# Side-chain replacements in a nanobody against a bacterial DUF5615 protein

The target was a DUF5615 domain-containing protein from bacteria.

Target sequence: MRLFIDECLSPTFARQLAELGHDAIHPLHGGRRGQLDHTVKDACIAEDRVIVTENVGDFKALLGKEPIHPGLIALPQTGRVQGWALILAALAFLERQGRDPMDALVNHCLEFDETGKPRLHPLFAPD

Starting nanobody, numbered sequentially: QVQLAESGGGLVQAGGSLRLSCAASGRIDSFNVLGWFRQAPGKERDFVAGIFTATGTTYYADSVKGRFTITRDNYKNTLYLQMDSLKPEDTAVYYCKGRNFDPRTGEVTEVWGQGTLVTVSS

A model of the two together, with the target as the first chain:
């Protein structure tokens, strides 16, 4: 997958994802430190990157206004150890959907419900 | 600024094919994202297909996957939508869109064509 790891998440997640064969970046390693959320969103749309974030409300609002975007993986706010486990669970869930994970996330958001189960739902501008 | 113009719409019988064209007034590869959208009467404009130019990767709405093919020709500066196995529910005005983000300025430019009507009769 092509992933952007939001600044509030550990930069080691991008390296660990790269070791698993994903194209993942974090702003501290790409010279993008301190970018505003709307700039991150516009860059990720332009670069075909799924956003991985704990800042769910802001990125849902930004991407929900877009007619086309690569998608969002929304993590609950947890500790760093649980954050990595949730990323792995999201990837495993997407692999089980019987389609390309990047295709499955176009105009969609992946979240975790109250029981910790992953849930994929539409996220886009209706007009 | 680069302008977009659609053509190739018309009336076709169910099961038939059409190819839509979207001609750019300049370099079509100046856009980061190119796409096709459609609006049926009384409905919102829906995503149909897109190309992310950074990767060359294409994406399709589930309702058209396997029937529609998006392509581009950088020599002719034209985006295409090949529509096969057409159904009455594909009846809509089809729009092409180009989007560019300039990381130097932070500016987003979005350009829509005026649309081309496709009518699929049973």

All structures and effects on binding described here were predicted by a model, and none was measured.

(1) The first candidate carried p.Thr57Tyr in the nanobody's CDR2, where threonine barely reached target Asp48. It ranked about level with the starting design, which remained the best design so far. The tyrosine lay against target Asp100, and framework Lys97 met target Pro67, without evident benefit.

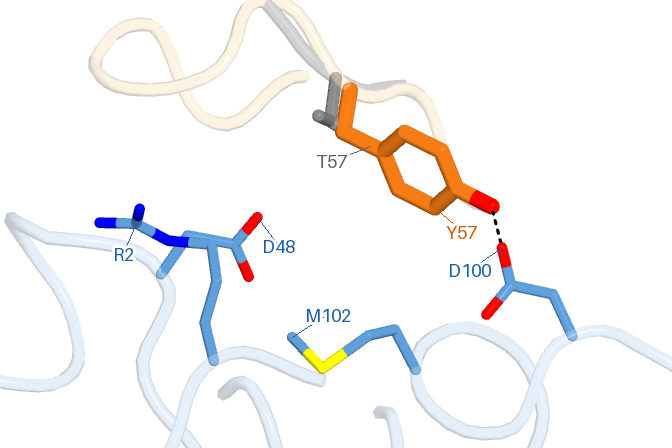
Replacement p.Thr57Tyr near target Arg2, Asp48, Asp100 and Met102, with the old side chain gray, the new one orange and target residues blue. Each close-up shows one of several predicted models, with close polar atoms joined by dashes; only those that persist from model to model count as bonds in the text.

(2) The pair p.Thr57Pro/p.Phe101Ser also altered CDR3, where Phe101 rested on helical target residues Asp42, Ala43 and Ala46. Computed binding went down. Pro57 only grazed Asp48, while Ser101 exchanged the ring's packing for a hydrogen bond to the Asp42 backbone. Lost packing was a plausible cause, although proline may have contributed.

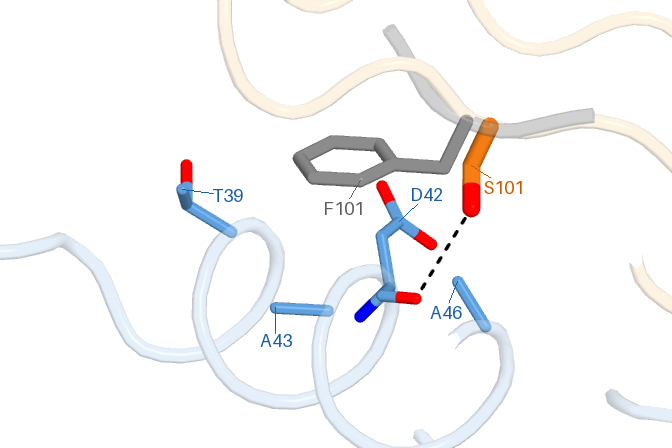
Replacement p.Phe101Ser beside target Asp42, Ala43 and Ala46.

(3) In CDR1, p.Asn32Leu replaced an asparagine lying against target Ala46. The candidate was far less likely to bind, by the model. It could not be placed reliably on the target, suggesting that the site needed asparagine's polarity or compact shape.

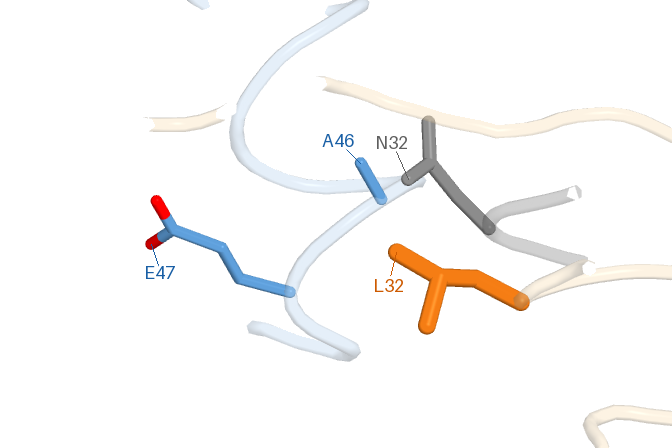
Replacement p.Asn32Leu near target Ala46 and Glu47.

(4) Next came p.Arg99His/p.Phe101Tyr in CDR3. Arg99, although near the like-charged target Lys41, formed salt bridges with target Asp42 and Glu66 and leaned on Ile45; Phe101 covered the adjoining helix surface. This candidate ranked far lower, and its position on the target was uncertain. Short, mostly neutral histidine probably could not sustain the salt bridges, but the replacements were confounded.

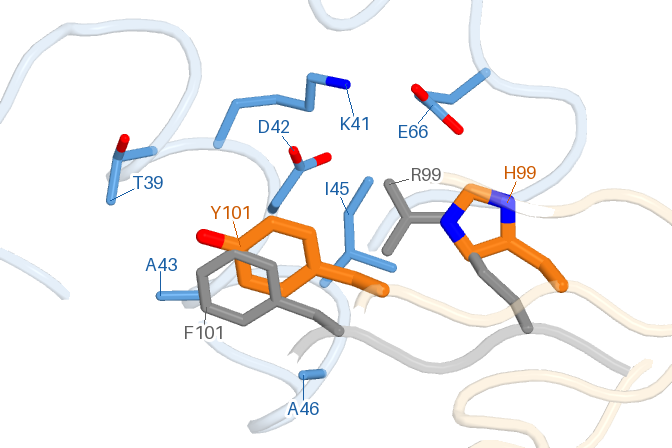
Replacements p.Arg99His/p.Phe101Tyr with target Lys41, Asp42, Ile45, Ala46 and Glu66.

(5) A single replacement, p.Arg99Gly, removed the side chain that bridged target Asp42 and Glu66. Computed binding fell sharply. No dependable arrangement emerged, consistent with arginine anchoring CDR3, although glycine could also have loosened the loop.

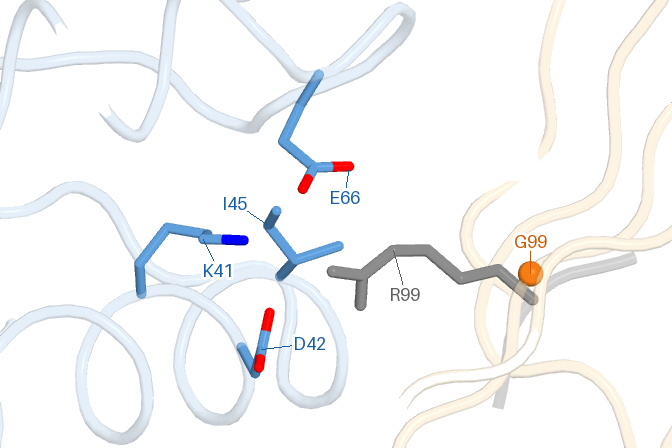
Replacement p.Arg99Gly with target Lys41, Asp42, Ile45 and Glu66.

(6) With p.Asn32Ile, a branched hydrocarbon took the place of the amide beside target Ala46. The candidate came out far behind in the prediction. As with leucine, the model settled on no clear complex, so greater hydrophobicity seemed unsuited to this position.

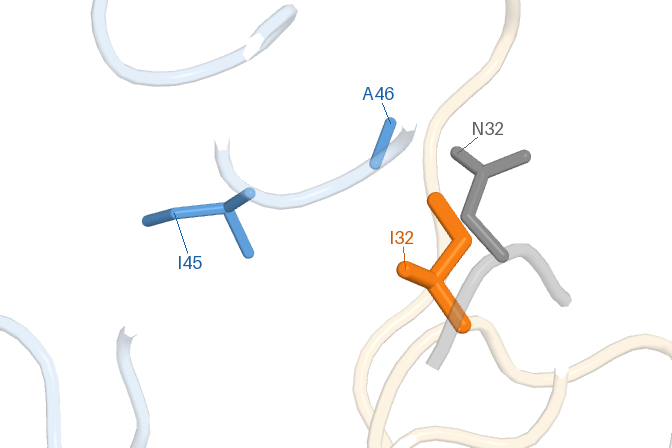
Replacement p.Asn32Ile near target Ile45 and Ala46.

(7) The combination p.Arg99Tyr/p.Phe101Tyr changed both the arginine paired with target Asp42 and Glu66 and the ring over target Ala43 and Ala46. It ranked lower. Tyr101 preserved the ring's contacts, while Tyr99 packed against Ile45 and hydrogen-bonded to Asp42, including its backbone. These neutral interactions apparently made up only partly for the salt bridges.

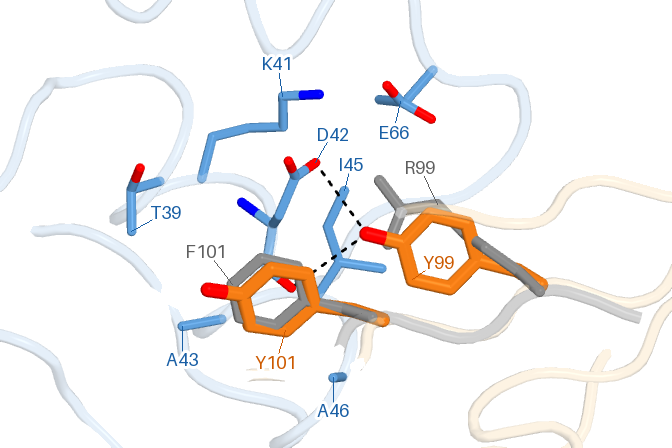
Replacements p.Arg99Tyr/p.Phe101Tyr with target Asp42, Ala43, Ile45, Ala46 and Glu66.

(8) In p.Gly50Asn/p.Phe101Leu, the residues replaced were a CDR2 glycine just touching target Ile68 and the ring on the target helix. Binding became much less likely, by the model, which found no convincing placement. Asparagine may have crowded the interface, or leucine may have covered the helix poorly.

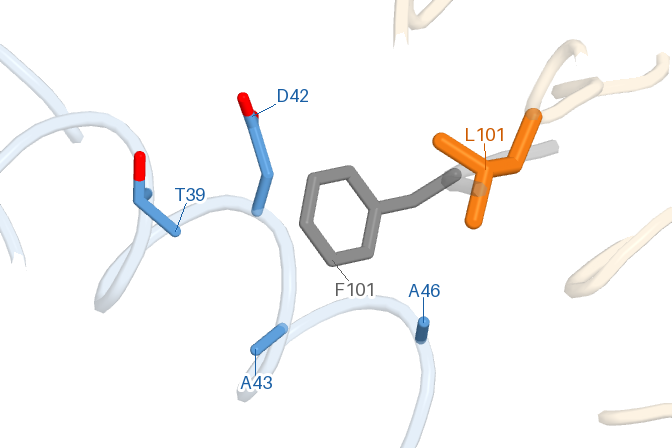
Replacement p.Phe101Leu, laid onto the earlier design's pose, with target Asp42, Ala43 and Ala46.

(9) Another candidate carried p.Val33Phe/p.Tyr59Phe. Val33 in CDR1 touched target Ile45; Tyr59 in CDR2 hydrogen-bonded to target Asp48 and packed against it, Met102, Asp103 and Val106. Computed binding dropped steeply, leaving no trustworthy structure. Either extra bulk at position 33 or the missing hydroxyl at 59 could have been responsible.

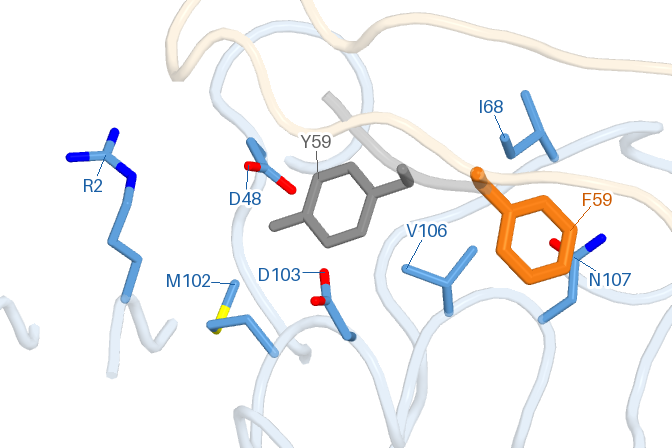
Replacement p.Tyr59Phe among target Asp48, Met102, Asp103 and Val106.

(10) The replacement p.Phe101Gly removed the ring lying on target Asp42, Ala43 and Ala46. This candidate ranked far lower. Glycine made no consistent contact, supporting the inference that the helix's small alanines needed a broad side chain over them.

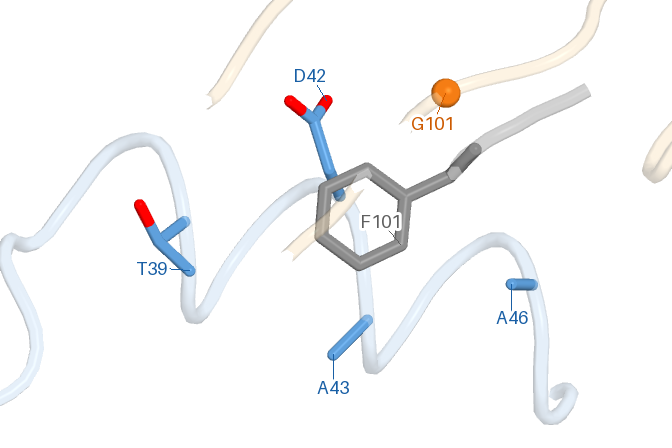
Replacement p.Phe101Gly beside target Asp42, Ala43 and Ala46.

(11) With p.Val33Tyr, an aromatic residue replaced the valine against target Ile45. The prediction put it far behind, with no reliable binding geometry. Together with candidate 9, this suggested too little room for a ring there.

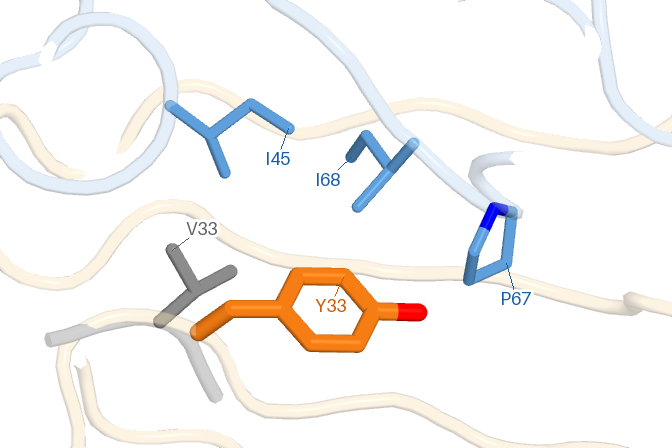
Replacement p.Val33Tyr near target Ile45, Pro67 and Ile68.

(12) On its own, p.Phe101Tyr added a hydroxyl to the ring on target Asp42, Ala43 and Ala46. Computed binding was essentially unchanged, and the starting design was retained. Tyrosine kept those contacts, and framework Arg45 reached target Asp127. This tolerance pointed to position 99 as the cause of the losses in candidates 4 and 7.

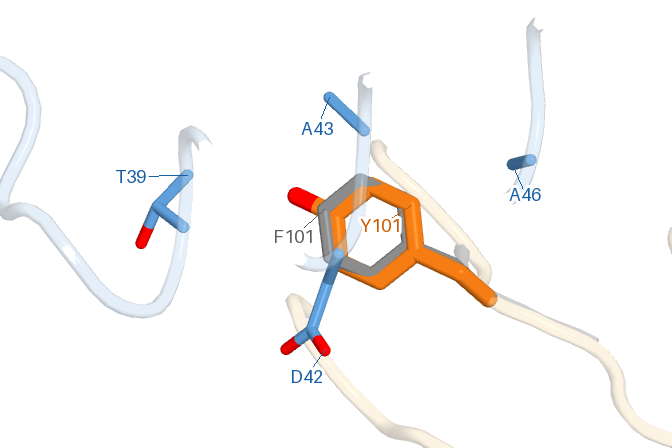
Replacement p.Phe101Tyr beside target Thr39, Asp42, Ala43 and Ala46.

(13) Both replacements in p.Phe52Gln/p.Tyr59Ile lay in CDR2. Phe52 contacted target loop residues Asp48, Ile68 and Pro70, while Tyr59 spanned Asp48, Met102, Asp103 and Val106. The candidate was much less likely to bind, by the model. Gln52 kept only Asp48, and Ile59 touched Ile68 and Val106 without the hydrogen bond. Reduced aromatic packing probably mattered, though neither replacement could be singled out.

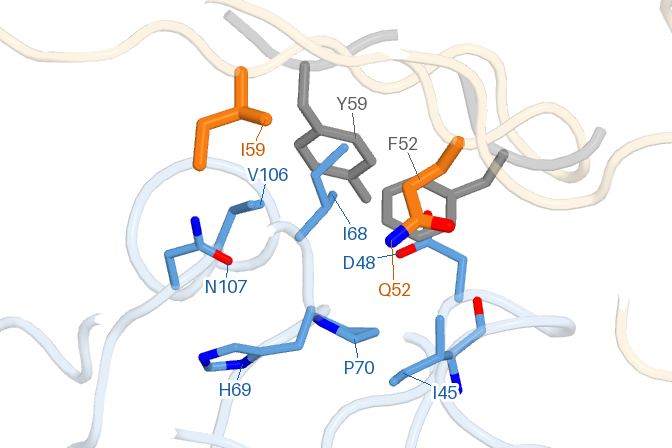
Replacements p.Phe52Gln/p.Tyr59Ile with target Asp48, Ile68, Pro70 and Val106.

(14) The pair p.Thr57Asn/p.Phe101Tyr altered the threonine skimming target Asp48 and the ring on the target helix. It came out ahead in the prediction and became the best design so far, carrying both replacements forward. Asn57 hydrogen-bonded to Asp48, and Tyr101 maintained the helix contacts. Framework Arg45 and Lys97 met target Asp127 and Pro67, respectively. Because Tyr101 alone had been neutral, the gain probably came from Asn57, by itself or in combination.

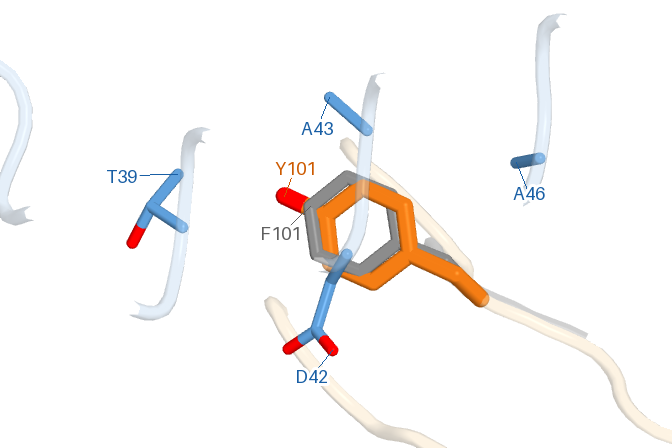
Replacement p.Phe101Tyr, one of the pair, beside target Asp42, Ala43 and Ala46.

(15) On this new background, p.Ala54Val enlarged a CDR2 residue touching target Glu47. The ranking hardly moved, so candidate 14 was kept. Valine left Glu47 and only brushed Ala46, suggesting that this position contributed little.

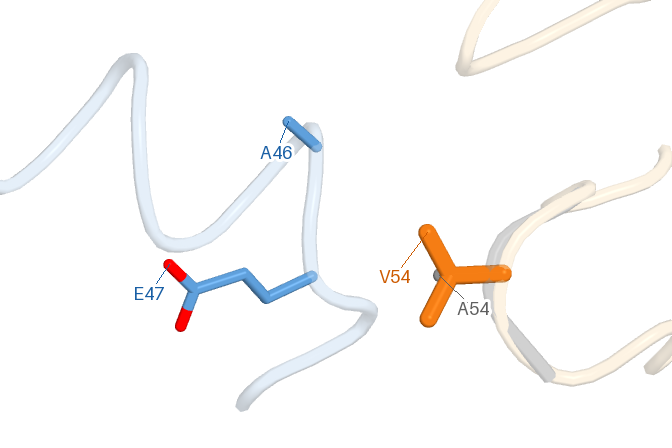
Replacement p.Ala54Val near target Ala46 and Glu47.

(16) In p.Thr55Tyr/p.Arg99Lys, the residues replaced were a CDR2 threonine that touched target Arg2 and hydrogen-bonded to Asp48, and the arginine spanning target Asp42, Glu66 and Ile45. Computed binding went down. Tyr55 kept only Arg2, while Lys99 preserved the salt bridges but lost Ile45. Framework contacts with target Pro126 and Asp127 also disappeared. Retaining the charge was therefore insufficient, though either replacement might have explained the decline.

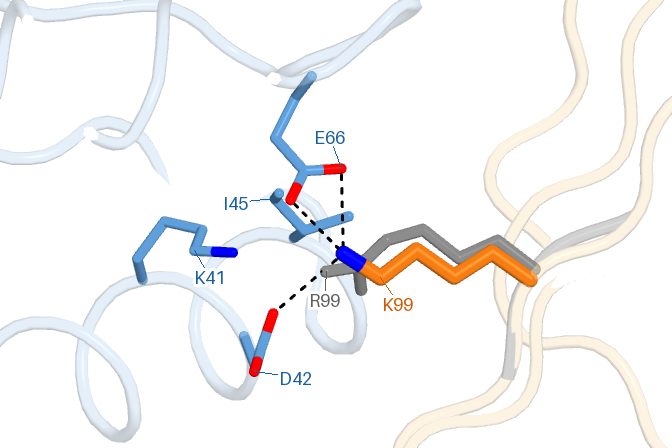
Replacement p.Arg99Lys with target Lys41, Asp42, Ile45 and Glu66.

(17) The replacement p.Phe52Gly removed a ring now nestled among target Asp48, Ile68, His69 and Pro70. It ranked far below the best design so far. Glycine held no stable contact, nanobody Ala54 lost target Glu47, and Tyr59 lost target Met102 and Asp103. The ring thus appeared to seat its neighbors as well as itself.

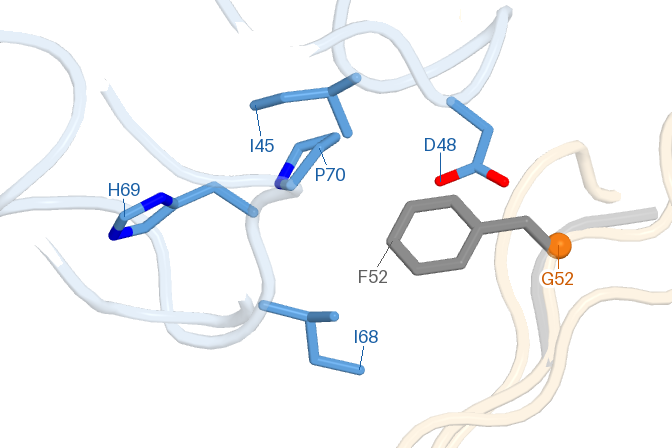
Replacement p.Phe52Gly with target Asp48, Ile68, His69 and Pro70.

(18) With p.Asn57Ile, a nonpolar side chain replaced the amide hydrogen-bonded to target Asp48. The candidate was more likely to bind, by the model, and became the best design so far. Ile57 packed against target Met102, and the nanobody shifted. Its Phe47 gained target Pro67, Phe52 gained Val106 and Tyr59 gained Ile68, while its Val33 left Ile45 and Ile68 and its Phe37 left Ile68. Hydrophobic packing in this new position apparently outweighed the lost hydrogen bond.

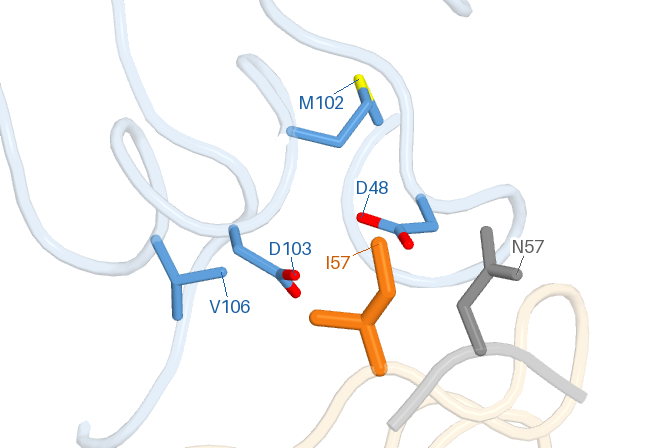
Replacement p.Asn57Ile near target Asp48, Met102, Asp103 and Val106.

Candidate 18 was the best overall. It differed from the start by p.Thr57Ile/p.Phe101Tyr, ranked far higher and had a confidently predicted interface.

Final sequence: QVQLAESGGGLVQAGGSLRLSCAASGRIDSFNVLGWFRQAPGKERDFVAGIFTATGITYYADSVKGRFTITRDNYKNTLYLQMDSLKPEDTAVYYCKGRNYDPRTGEVTEVWGQGTLVTVSS

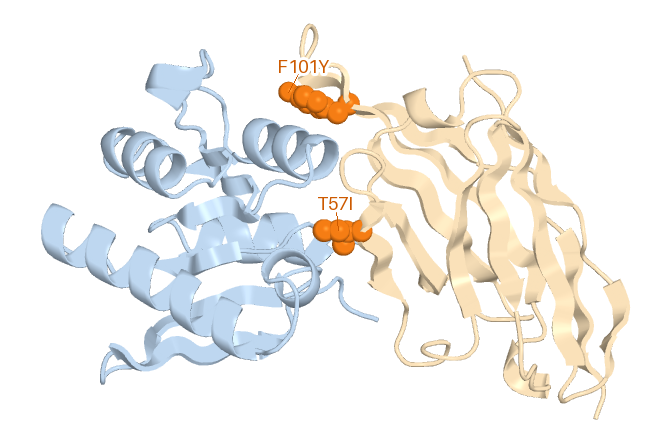
The final complex, with the target pale blue, the nanobody pale orange and side chains differing from the start as orange spheres.

Along the target helix, the predictions favored nanobody arginine at 99, pairing with Asp42 and Glu66 while covering Ile45, and phenylalanine or tyrosine at 101 over Asp42, Ala43 and Ala46. Against the target loops, they favored phenylalanine at 52 around Ile68 and Pro70, and isoleucine at 57 on Met102. Thr55, hydrogen-bonded to target Asp48, and Tyr59, packed on target Ile68, Val106 and Asn107, seemed worth keeping, although neither was varied alone. Framework Phe37 and Phe47 added packing around target Pro67.

The predictions argued against leucine or isoleucine at nanobody position 32, aromatic bulk at 33, loss of the charge at 99, and removal of the rings at 52 and 101.